# Recognition of a Deferribacter anti-sigma factor antagonist by a minibinder

The target was an anti-sigma factor antagonist from Deferribacter, possibly a single domain of the full protein.

Target sequence: MDILRKEENGIITFKVNSLRIDASVVGELKDVVVKDIVEGAKIILDLNNVEYMDSTSLSVLVFFYKEAKQKGAIFKIVTNNDKVLSIFITTGLIRALEIVKDYDEAVKEILEGS

Starting binder, 77 residues: MSGEEFFEKFSEILDKYDEKMFLKLAPFLDFFGENGREKFEEEVEIYKKNKDKYTEEEKELAKELIELTKEKLKDNQ

Folding the sequences together gives this model.
């Protein structure tokens, strides 16, 4: 799995450059991201290149949400992909996760809330 | 079942059961993909034919996942 990490303005962004996130790669995704979910962290998971997620990948997103909530960290997901958004709507994750369609908007929301 | 109710139950299952065990049985929740109902029904039949290969805890998790998916699929009828 190709995951690009950058840090700008106190925000850590993970961009997933794969069309699919499934059971074969979710462990790597979890291990890479969870290390930065610490108290006061500001994290964006950019899924704009992702077109498919299975239930195991959704479970990892729920894990990130819960970990961030417990630690007092900000965790936002960026995607404008209709297939992935449909999955989030169907599973109810759209109401629990902070999903933003535009990366620059997600950054703005985090910086205005700090 | 609403999306919020599904999320709450899904979240509770993730807290209750070991991650490795969940990953093994997660296909029971893949109803949202293409041909989701058909995939679910197929996974249930495979599970039934292979029950002797599962621990008691795995069978308990399977029951919860199957029931959760059945409840969610009722919204499509």
């Amino acid at each position: 799995m190709d995951i690009l990490r950058k840090e700008e303005n106190g925000i850590i962004t993970f961009k997933v450059n794969s069309l699919r996130i499934d059971a074969s790669v979710v462990g790597e995704l979890k291990d890479v991201v969870v290390k930065d979910i610490v108290e006061g962290a500001k994290i964006i998971l950019d899924l704009n290149n992702v077109e498919y997620m299975d239930s195991t990948s959704l479970s990892v997103l729920v894990f990130f949400y819960k970990e961030a909530k417990q630690k007092g960290a900000i965790f936002k997901i960026v995607t404008n992909n209709d297939k992935v958004l449909s999955i989030f709507i169907t599973t109810g994750l759209i109401r629990a996760l902070e999903i933003v369609k535009d990366y620059d908007e997600a950054v703005k929301e985090i910086l205005e809330g700090s | 079942m609403s999306g919020e109710e599904f999320f709450e139950k899904f979240s509770e299952i993730l807290d209750k059961y070991d991650e490795k065990m969940f990953l093994k049985l997660a296909p029971f929740l893949d109803f949202f993909g293409e041909n989701g109902r058909e995939k679910f029904e197929e996974e249930v039949e495979i599970y039934k034919k292979n029950k002797d290969k599962y621990t008691e805890e795995e069978k308990e998790l399977a029951k919860e996942l199957i029931e959760l998916t059945k409840e969610k699929l009722k919204d499509n009828q």

The site was largely helical. It combined the target's nonpolar L58, V62, I87 and L93 with the hydroxyl-bearing S55, T56, S59, T90 and T91 and the charged K30, D54 and K66.

All structures and outcomes here were computed, and none was tested by experiment. Each variant was built on the incumbent, the best design up to that point, and replaced it only if predicted to bind better. Edited positions always belong to the binder.

## 1. Positions 32 and 46

For F to N at position 32 with I to D at position 46, the predicted outcome against the starting design was a large loss. The binder's loop residue F32 had lain against target D54, S55, L58, I87 and T91, while I46 in helix 3 had no consistent contact. The variant could not be placed reliably. Losing the ring was a plausible cause, although the new charge might also have disturbed the fold.

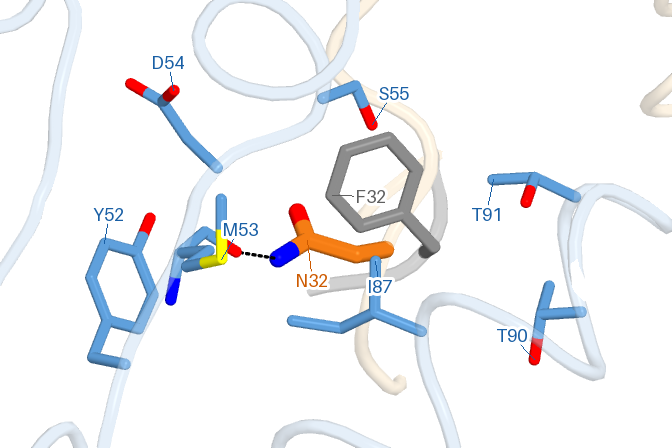
F to N at position 32 near target D54, S55, I87 and T91, with the old side chain gray, the new one orange and target residues blue. Here and below, any dashes link polar atoms that lie close in one sampled model; the text counts only contacts that most of the models share.

## 2. Position 32

F to L at position 32 produced far looser predicted binding than the incumbent, and no dependable bound structure. Leucine kept the nonpolar character but was smaller and branched. Hydrophobicity alone was apparently insufficient to span the target surface from D54 and S55 to I87 and T91.

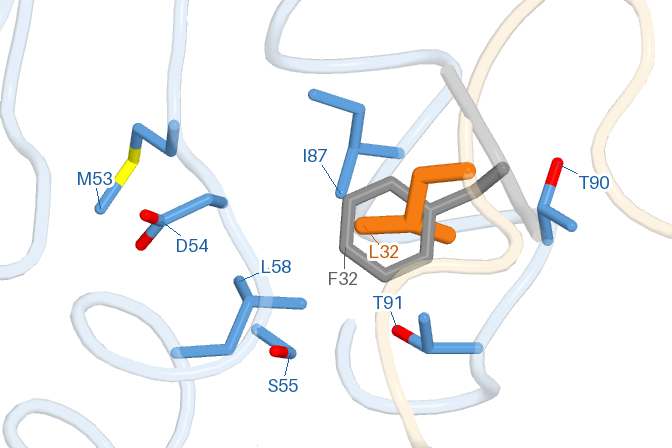
F to L at position 32, beside target S55, L58, I87 and T91.

## 3. Position 14

With L to Q at position 14, predicted binding went up, and the variant became the incumbent. In helix 1, leucine had rested on target S59 and V62. Glutamine kept the V62 contact and hydrogen-bonded to the S59 backbone, suggesting that this partly polar spot could accommodate an amide. The binder's L23, A26 and D30 also gained packing on target V60, T56 and S55, respectively, while its K72 lost packing on T90, so the new bond was not necessarily the cause.

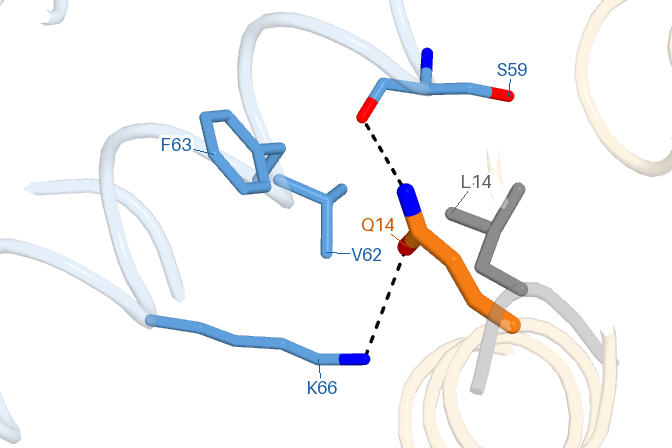
L to Q at position 14, with target S59, V62, F63 and K66.

## 4. Position 22

The predicted affinity of the variant with F to Y at position 22 came out far behind the incumbent's. The helix 2 phenylalanine had packed against target S59, and with tyrosine no credible complex emerged. Since only a hydroxyl was added, the ring tip probably lacked either room or a hydrogen-bonding partner.

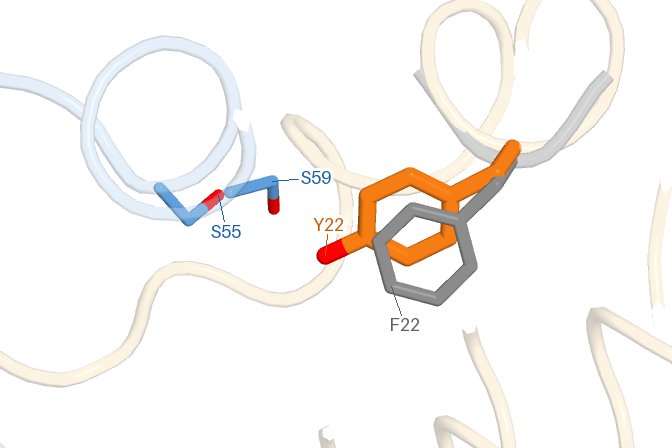
F to Y at position 22, with the variant overlaid on the earlier design's pose near target S55 and S59.

## 5. Positions 14 and 32

In the variant with Q to L at position 14 and F to P at position 32, modelled recognition was much poorer. The edits removed the amide bonded to the target's S59 backbone and the ring lying on L58, I87 and T91, and the binding geometry became uncertain. Leucine had been accommodated in the starting design, so proline was the likelier cause.

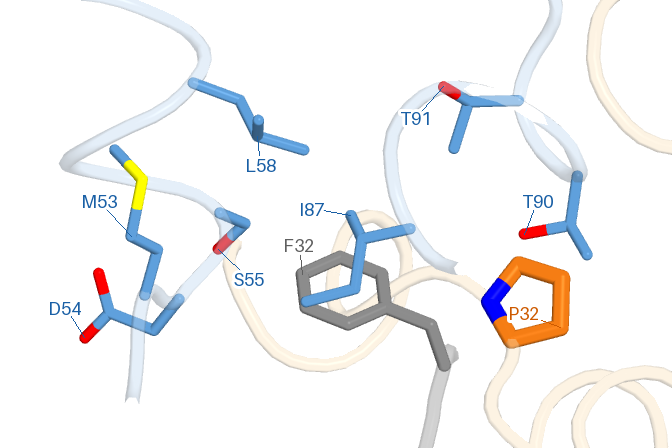
F to P at position 32, among target D54, S55, L58 and I87.

## 6. Position 32

Introducing V in place of F at position 32 was expected to make binding much weaker. No reliable placement was found. Short, β-branched valine presumably could not reach across target L58, I87 and T91 as the ring had.

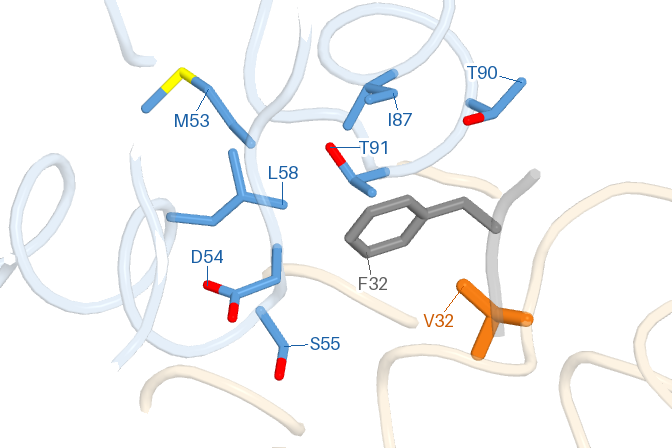
F to V at position 32, facing target L58, I87 and T91.

## 7. Position 32

For F to P at position 32 alone, the computed outcome was a large loss, again without a trustworthy complex. This edit was therefore sufficient to account for variant 5. Proline offered little surface to target L58 and I87, and its constrained backbone may also have reshaped the loop.

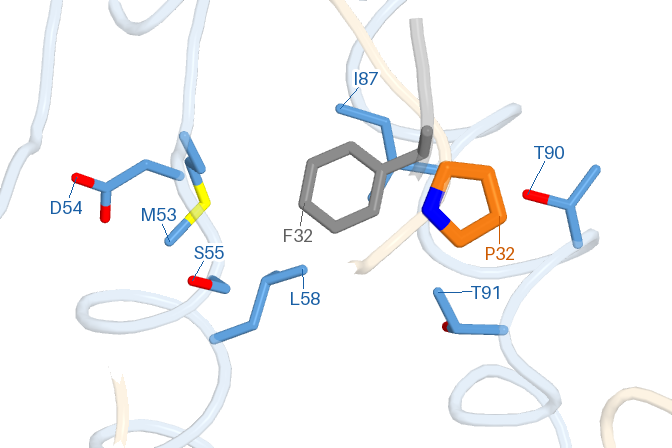
F to P at position 32, near target S55, L58, I87 and T91.

## 8. Positions 15 and 31

D to L at position 15 with F to Q at position 31 produced far looser predicted binding. The binder's D15 in helix 1 had formed a salt bridge with target K66, and its loop residue F31 had covered T90 and T91. The variant had no well-defined bound position. A charge pair and an aromatic contact were removed together, so their contributions could not be separated.

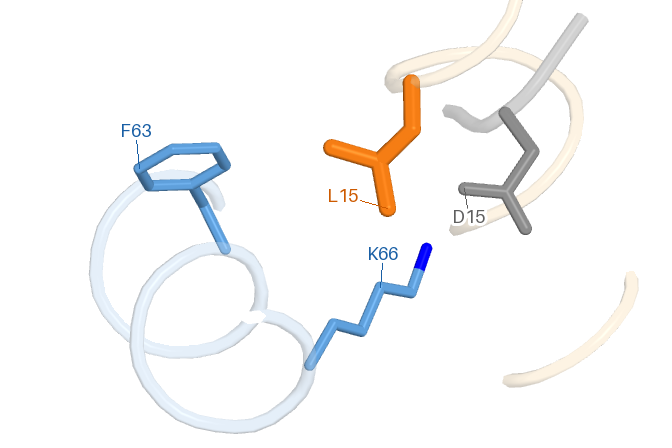
D to L at position 15, with the variant superposed on the earlier design's pose beside target F63 and K66.

## 9. Positions 28 and 72

With F to L at position 28 and K to R at position 72, predicted binding went up, and both edits were carried forward. Position 28 in helix 2 had no lasting target contact before or after. In helix 4, arginine hydrogen-bonded to the target's T90 backbone just as lysine had. The contacts did not explain the gain, and neither edit could be credited alone.

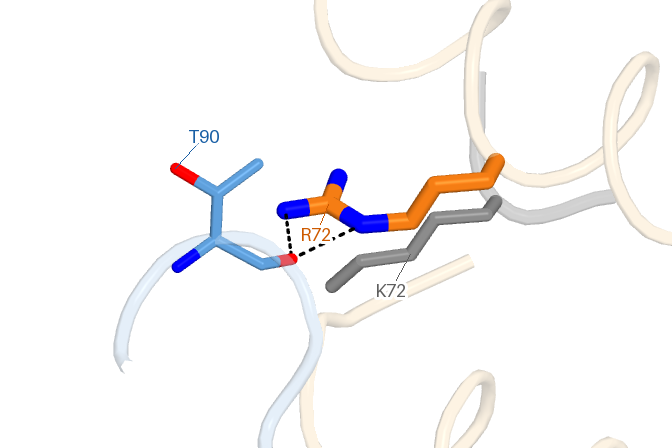
K to R at position 72, next to target T90.

## 10. Position 15

The modelled affinity of the variant with D to N at position 15 came out behind the incumbent's. The salt bridge to target K66 became a neutral hydrogen bond. Because the two side chains are nearly the same size, the loss suggested that the negative charge itself mattered.

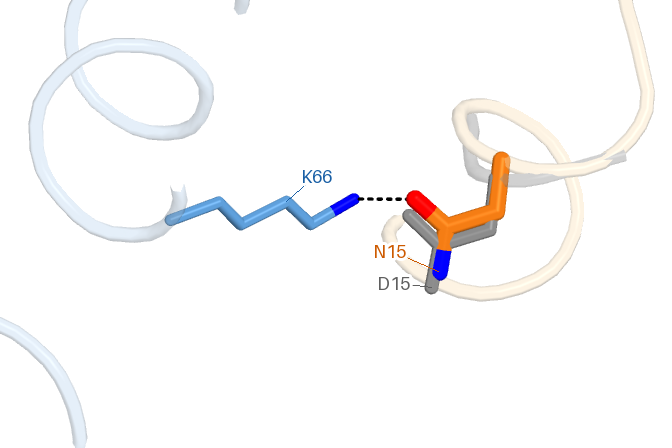
D to N at position 15, opposite target K66.

## 11. Positions 23 and 32

In the variant with L to Q at position 23 and F to N at position 32, predicted recognition was much poorer. The binder's L23 in helix 2 had touched target T56 and V60, and its F32 had covered the patch around I87. With amides at both positions, no convincing complex formed. Earlier replacements of F32 made that edit suspect, leaving the effect at position 23 unknown.

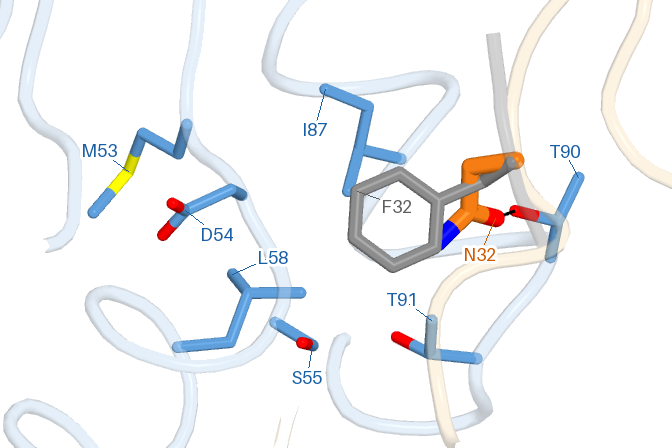
F to N at position 32, with target D54, S55, L58 and I87.

## 12. Positions 14 and 26

Combining Q to P at position 14 with A to K at position 26 was expected to make binding much weaker. In the incumbent, Q14 touched target V62 and hydrogen-bonded to S59 and K66, while A26 in helix 2 sat against T56. The variant's placement was unresolved. Proline could have disrupted helix 1, and lysine could have crowded the space that alanine occupied.

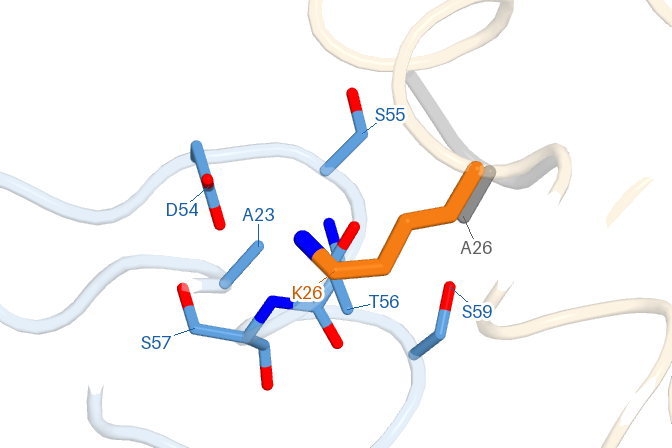
A to K at position 26, with the variant laid over the earlier design's pose near target D54, S55, T56 and S59.

## 13. Position 14

For Q to M at position 14, the predicted outcome was roughly a wash, and the incumbent stayed. Methionine gave up the hydrogen bonds to target S59 and K66 but packed on V62, F63 and K66. The binder's F22 and L23 also reached target F63, and L23 reached K30. Added packing may have offset the lost polar bonds.

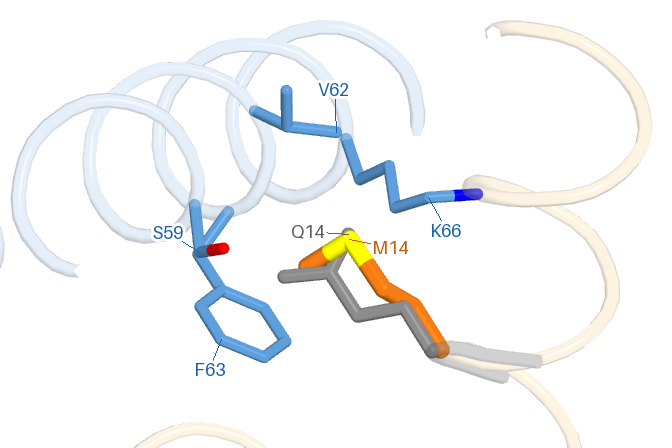
Q to M at position 14, alongside target S59, V62, F63 and K66.

## 14. Positions 14 and 76

Q to L at position 14 with N to L at position 76 produced tighter predicted binding, and this variant became the incumbent. The restored L14 exchanged glutamine's hydrogen bonds for packing on target S59, keeping V62. In helix 4, L76 only grazed target T90, where asparagine had made no regular contact. The binder's F10 and L29 gained contacts with target L58 and S55, while its E19, L23 and A26 lost some packing.

Glutamine had outperformed leucine in variant 3, so the gain might have come from position 76 or from the changed context. Neither edit was isolated here.

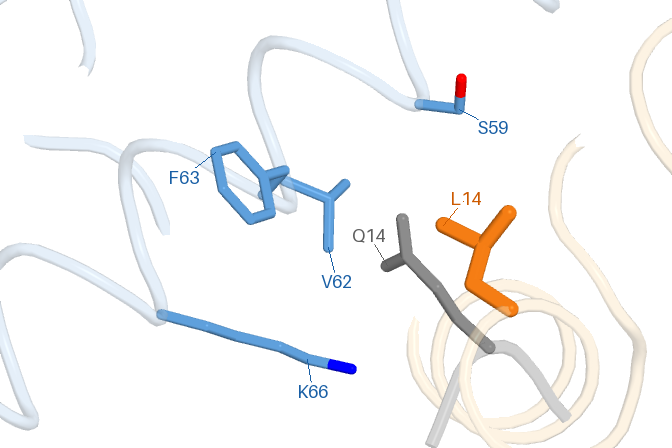
Q to L at position 14, against target S59, V62, F63 and K66.

## 15. Positions 11 and 30

With S to A at position 11 and D to E at position 30, predicted binding went down. Alanine in helix 1 kept the backbone hydrogen bond to target K66 but lost the one from serine's hydroxyl. In the loop, glutamate retained aspartate's bonds to target S55, added one to Y52, and packed against the like-charged D54. Either the missing hydroxyl or closer contact between the acids might have outweighed the new bond.

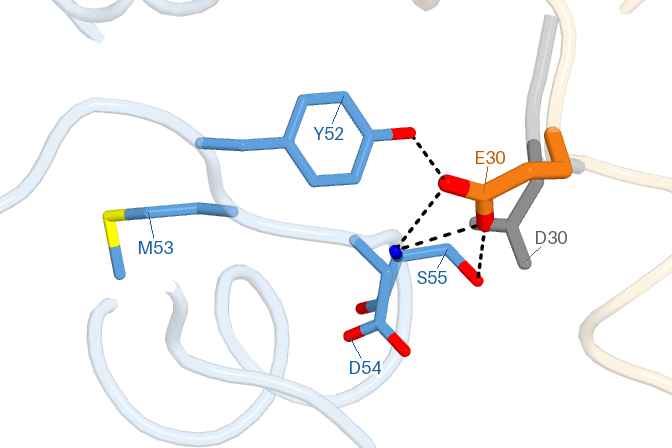
D to E at position 30, near target Y52, M53, D54 and S55.

## 16. Positions 10 and 32

The predicted affinity of the variant with F to N at position 10 and F to H at position 32 came out far behind. In helix 1, F10 had covered target L58, S59, V62 and L93, whereas asparagine made no persistent contact. Histidine kept target D54 and I87 but lost S55, L58 and T91. Both smaller, more polar side chains seemed poorly matched to these surfaces.

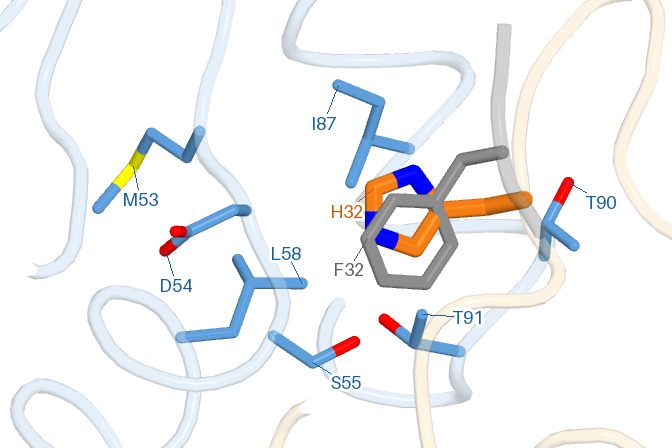
F to H at position 32, with target D54, S55, L58, I87 and T91.

## 17. Position 10

In the variant with F to M at position 10, modelled recognition was much poorer. Methionine still touched target S59 and V62 but no longer reached L58 or L93, and new contacts with F63 and T56 elsewhere did not compensate. A flexible nonpolar chain apparently could not replace the breadth of the ring.

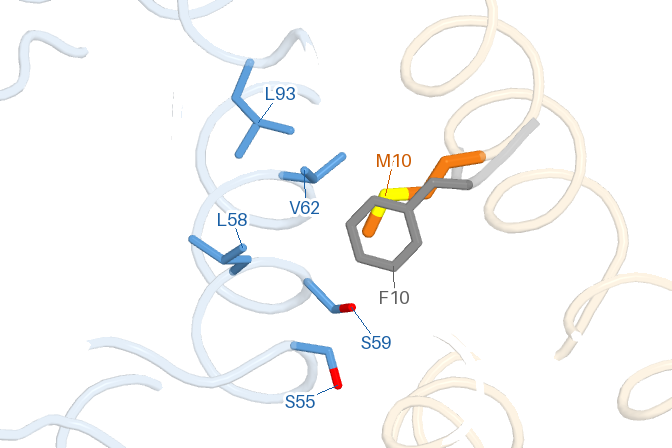
F to M at position 10, among target L58, S59, V62 and L93.

## 18. Positions 32 and 76

Pairing F to H at position 32 with L to V at position 76 was expected to make binding much weaker. Histidine touched target D54, L58 and I87 but again missed S55 and T91. Valine packed more fully on target T90 than leucine had, and the binder's R72 gained packing there too. Incomplete coverage by histidine was the likelier explanation, though it was not tested alone.

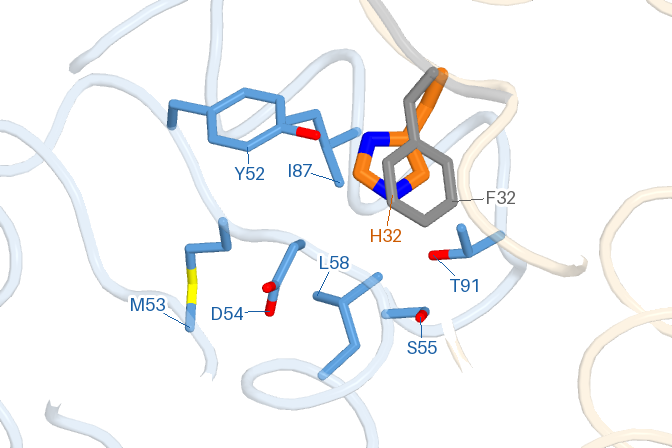
F to H at position 32, beside target D54, S55, L58, I87 and T91.

## 19. Positions 15 and 76

For D to Y at position 15 with L to H at position 76, the computed outcome was a large loss. Tyrosine packed on target K66 in place of the salt bridge, and histidine settled against T90. The binder also lost S11's backbone bond to target K66, F10's contact with L58 and L14's with S59. This weakening along helix 1 was consistent with a need for charge at position 15, although histidine may have contributed.

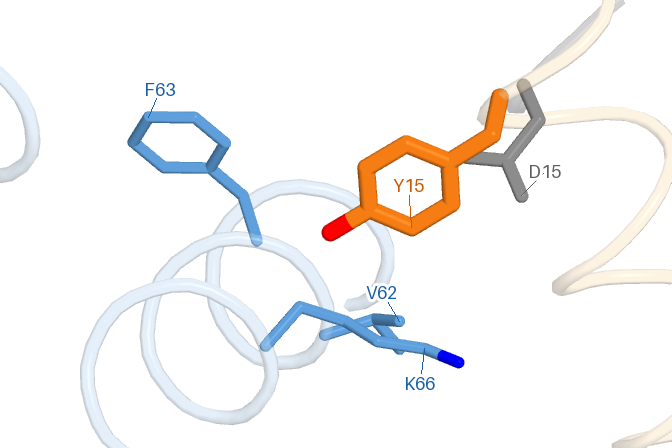
D to Y at position 15, near target V62, F63 and K66.

## What the predictions favored

The best design was variant 14, with a confidently modelled interface and far better predicted binding than the start. Its net edits were F to L at position 28, K to R at position 72 and N to L at position 76.

Final binder: MSGEEFFEKFSEILDKYDEKMFLKLAPLLDFFGENGREKFEEEVEIYKKNKDKYTEEEKELAKELIELTKERLKDLQ

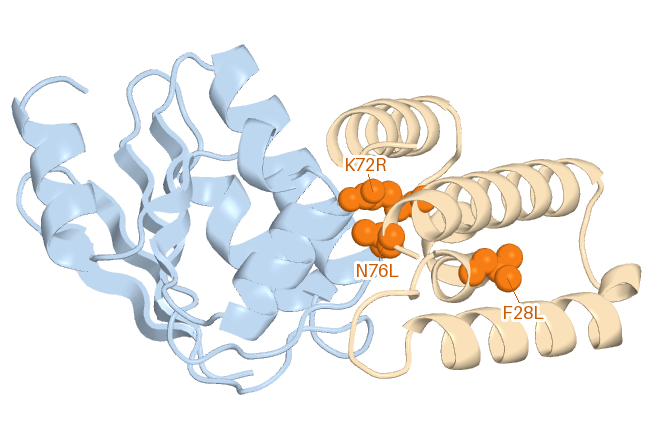
The final complex, with the target pale blue, the binder pale orange and side chains that differ from the start as orange spheres.

The predictions favored phenylalanine at three binder positions: 32, over target L58, I87 and T91; 10, across L58, V62 and L93; and 22, against S55 and S59. Around these rings, they favored a negative charge at position 15 for target K66, and the pairing of S11 and D30 for hydrogen bonds to K66 and S55. The binder's F6 and F7 on the target's T91 to A96 stretch, and its E19 salt bridge to K30, were never varied.

Position 14 accepted leucine, glutamine or methionine. L28, R72 and L76 were favored, but each only as part of a paired edit. The changes to avoid were smaller or more polar side chains at positions 10 and 32, tyrosine at 22, and loss of the charge at 15. Proline at 14, lysine at 26 and glutamine at 23 or 31 were suspect, though none was tested alone.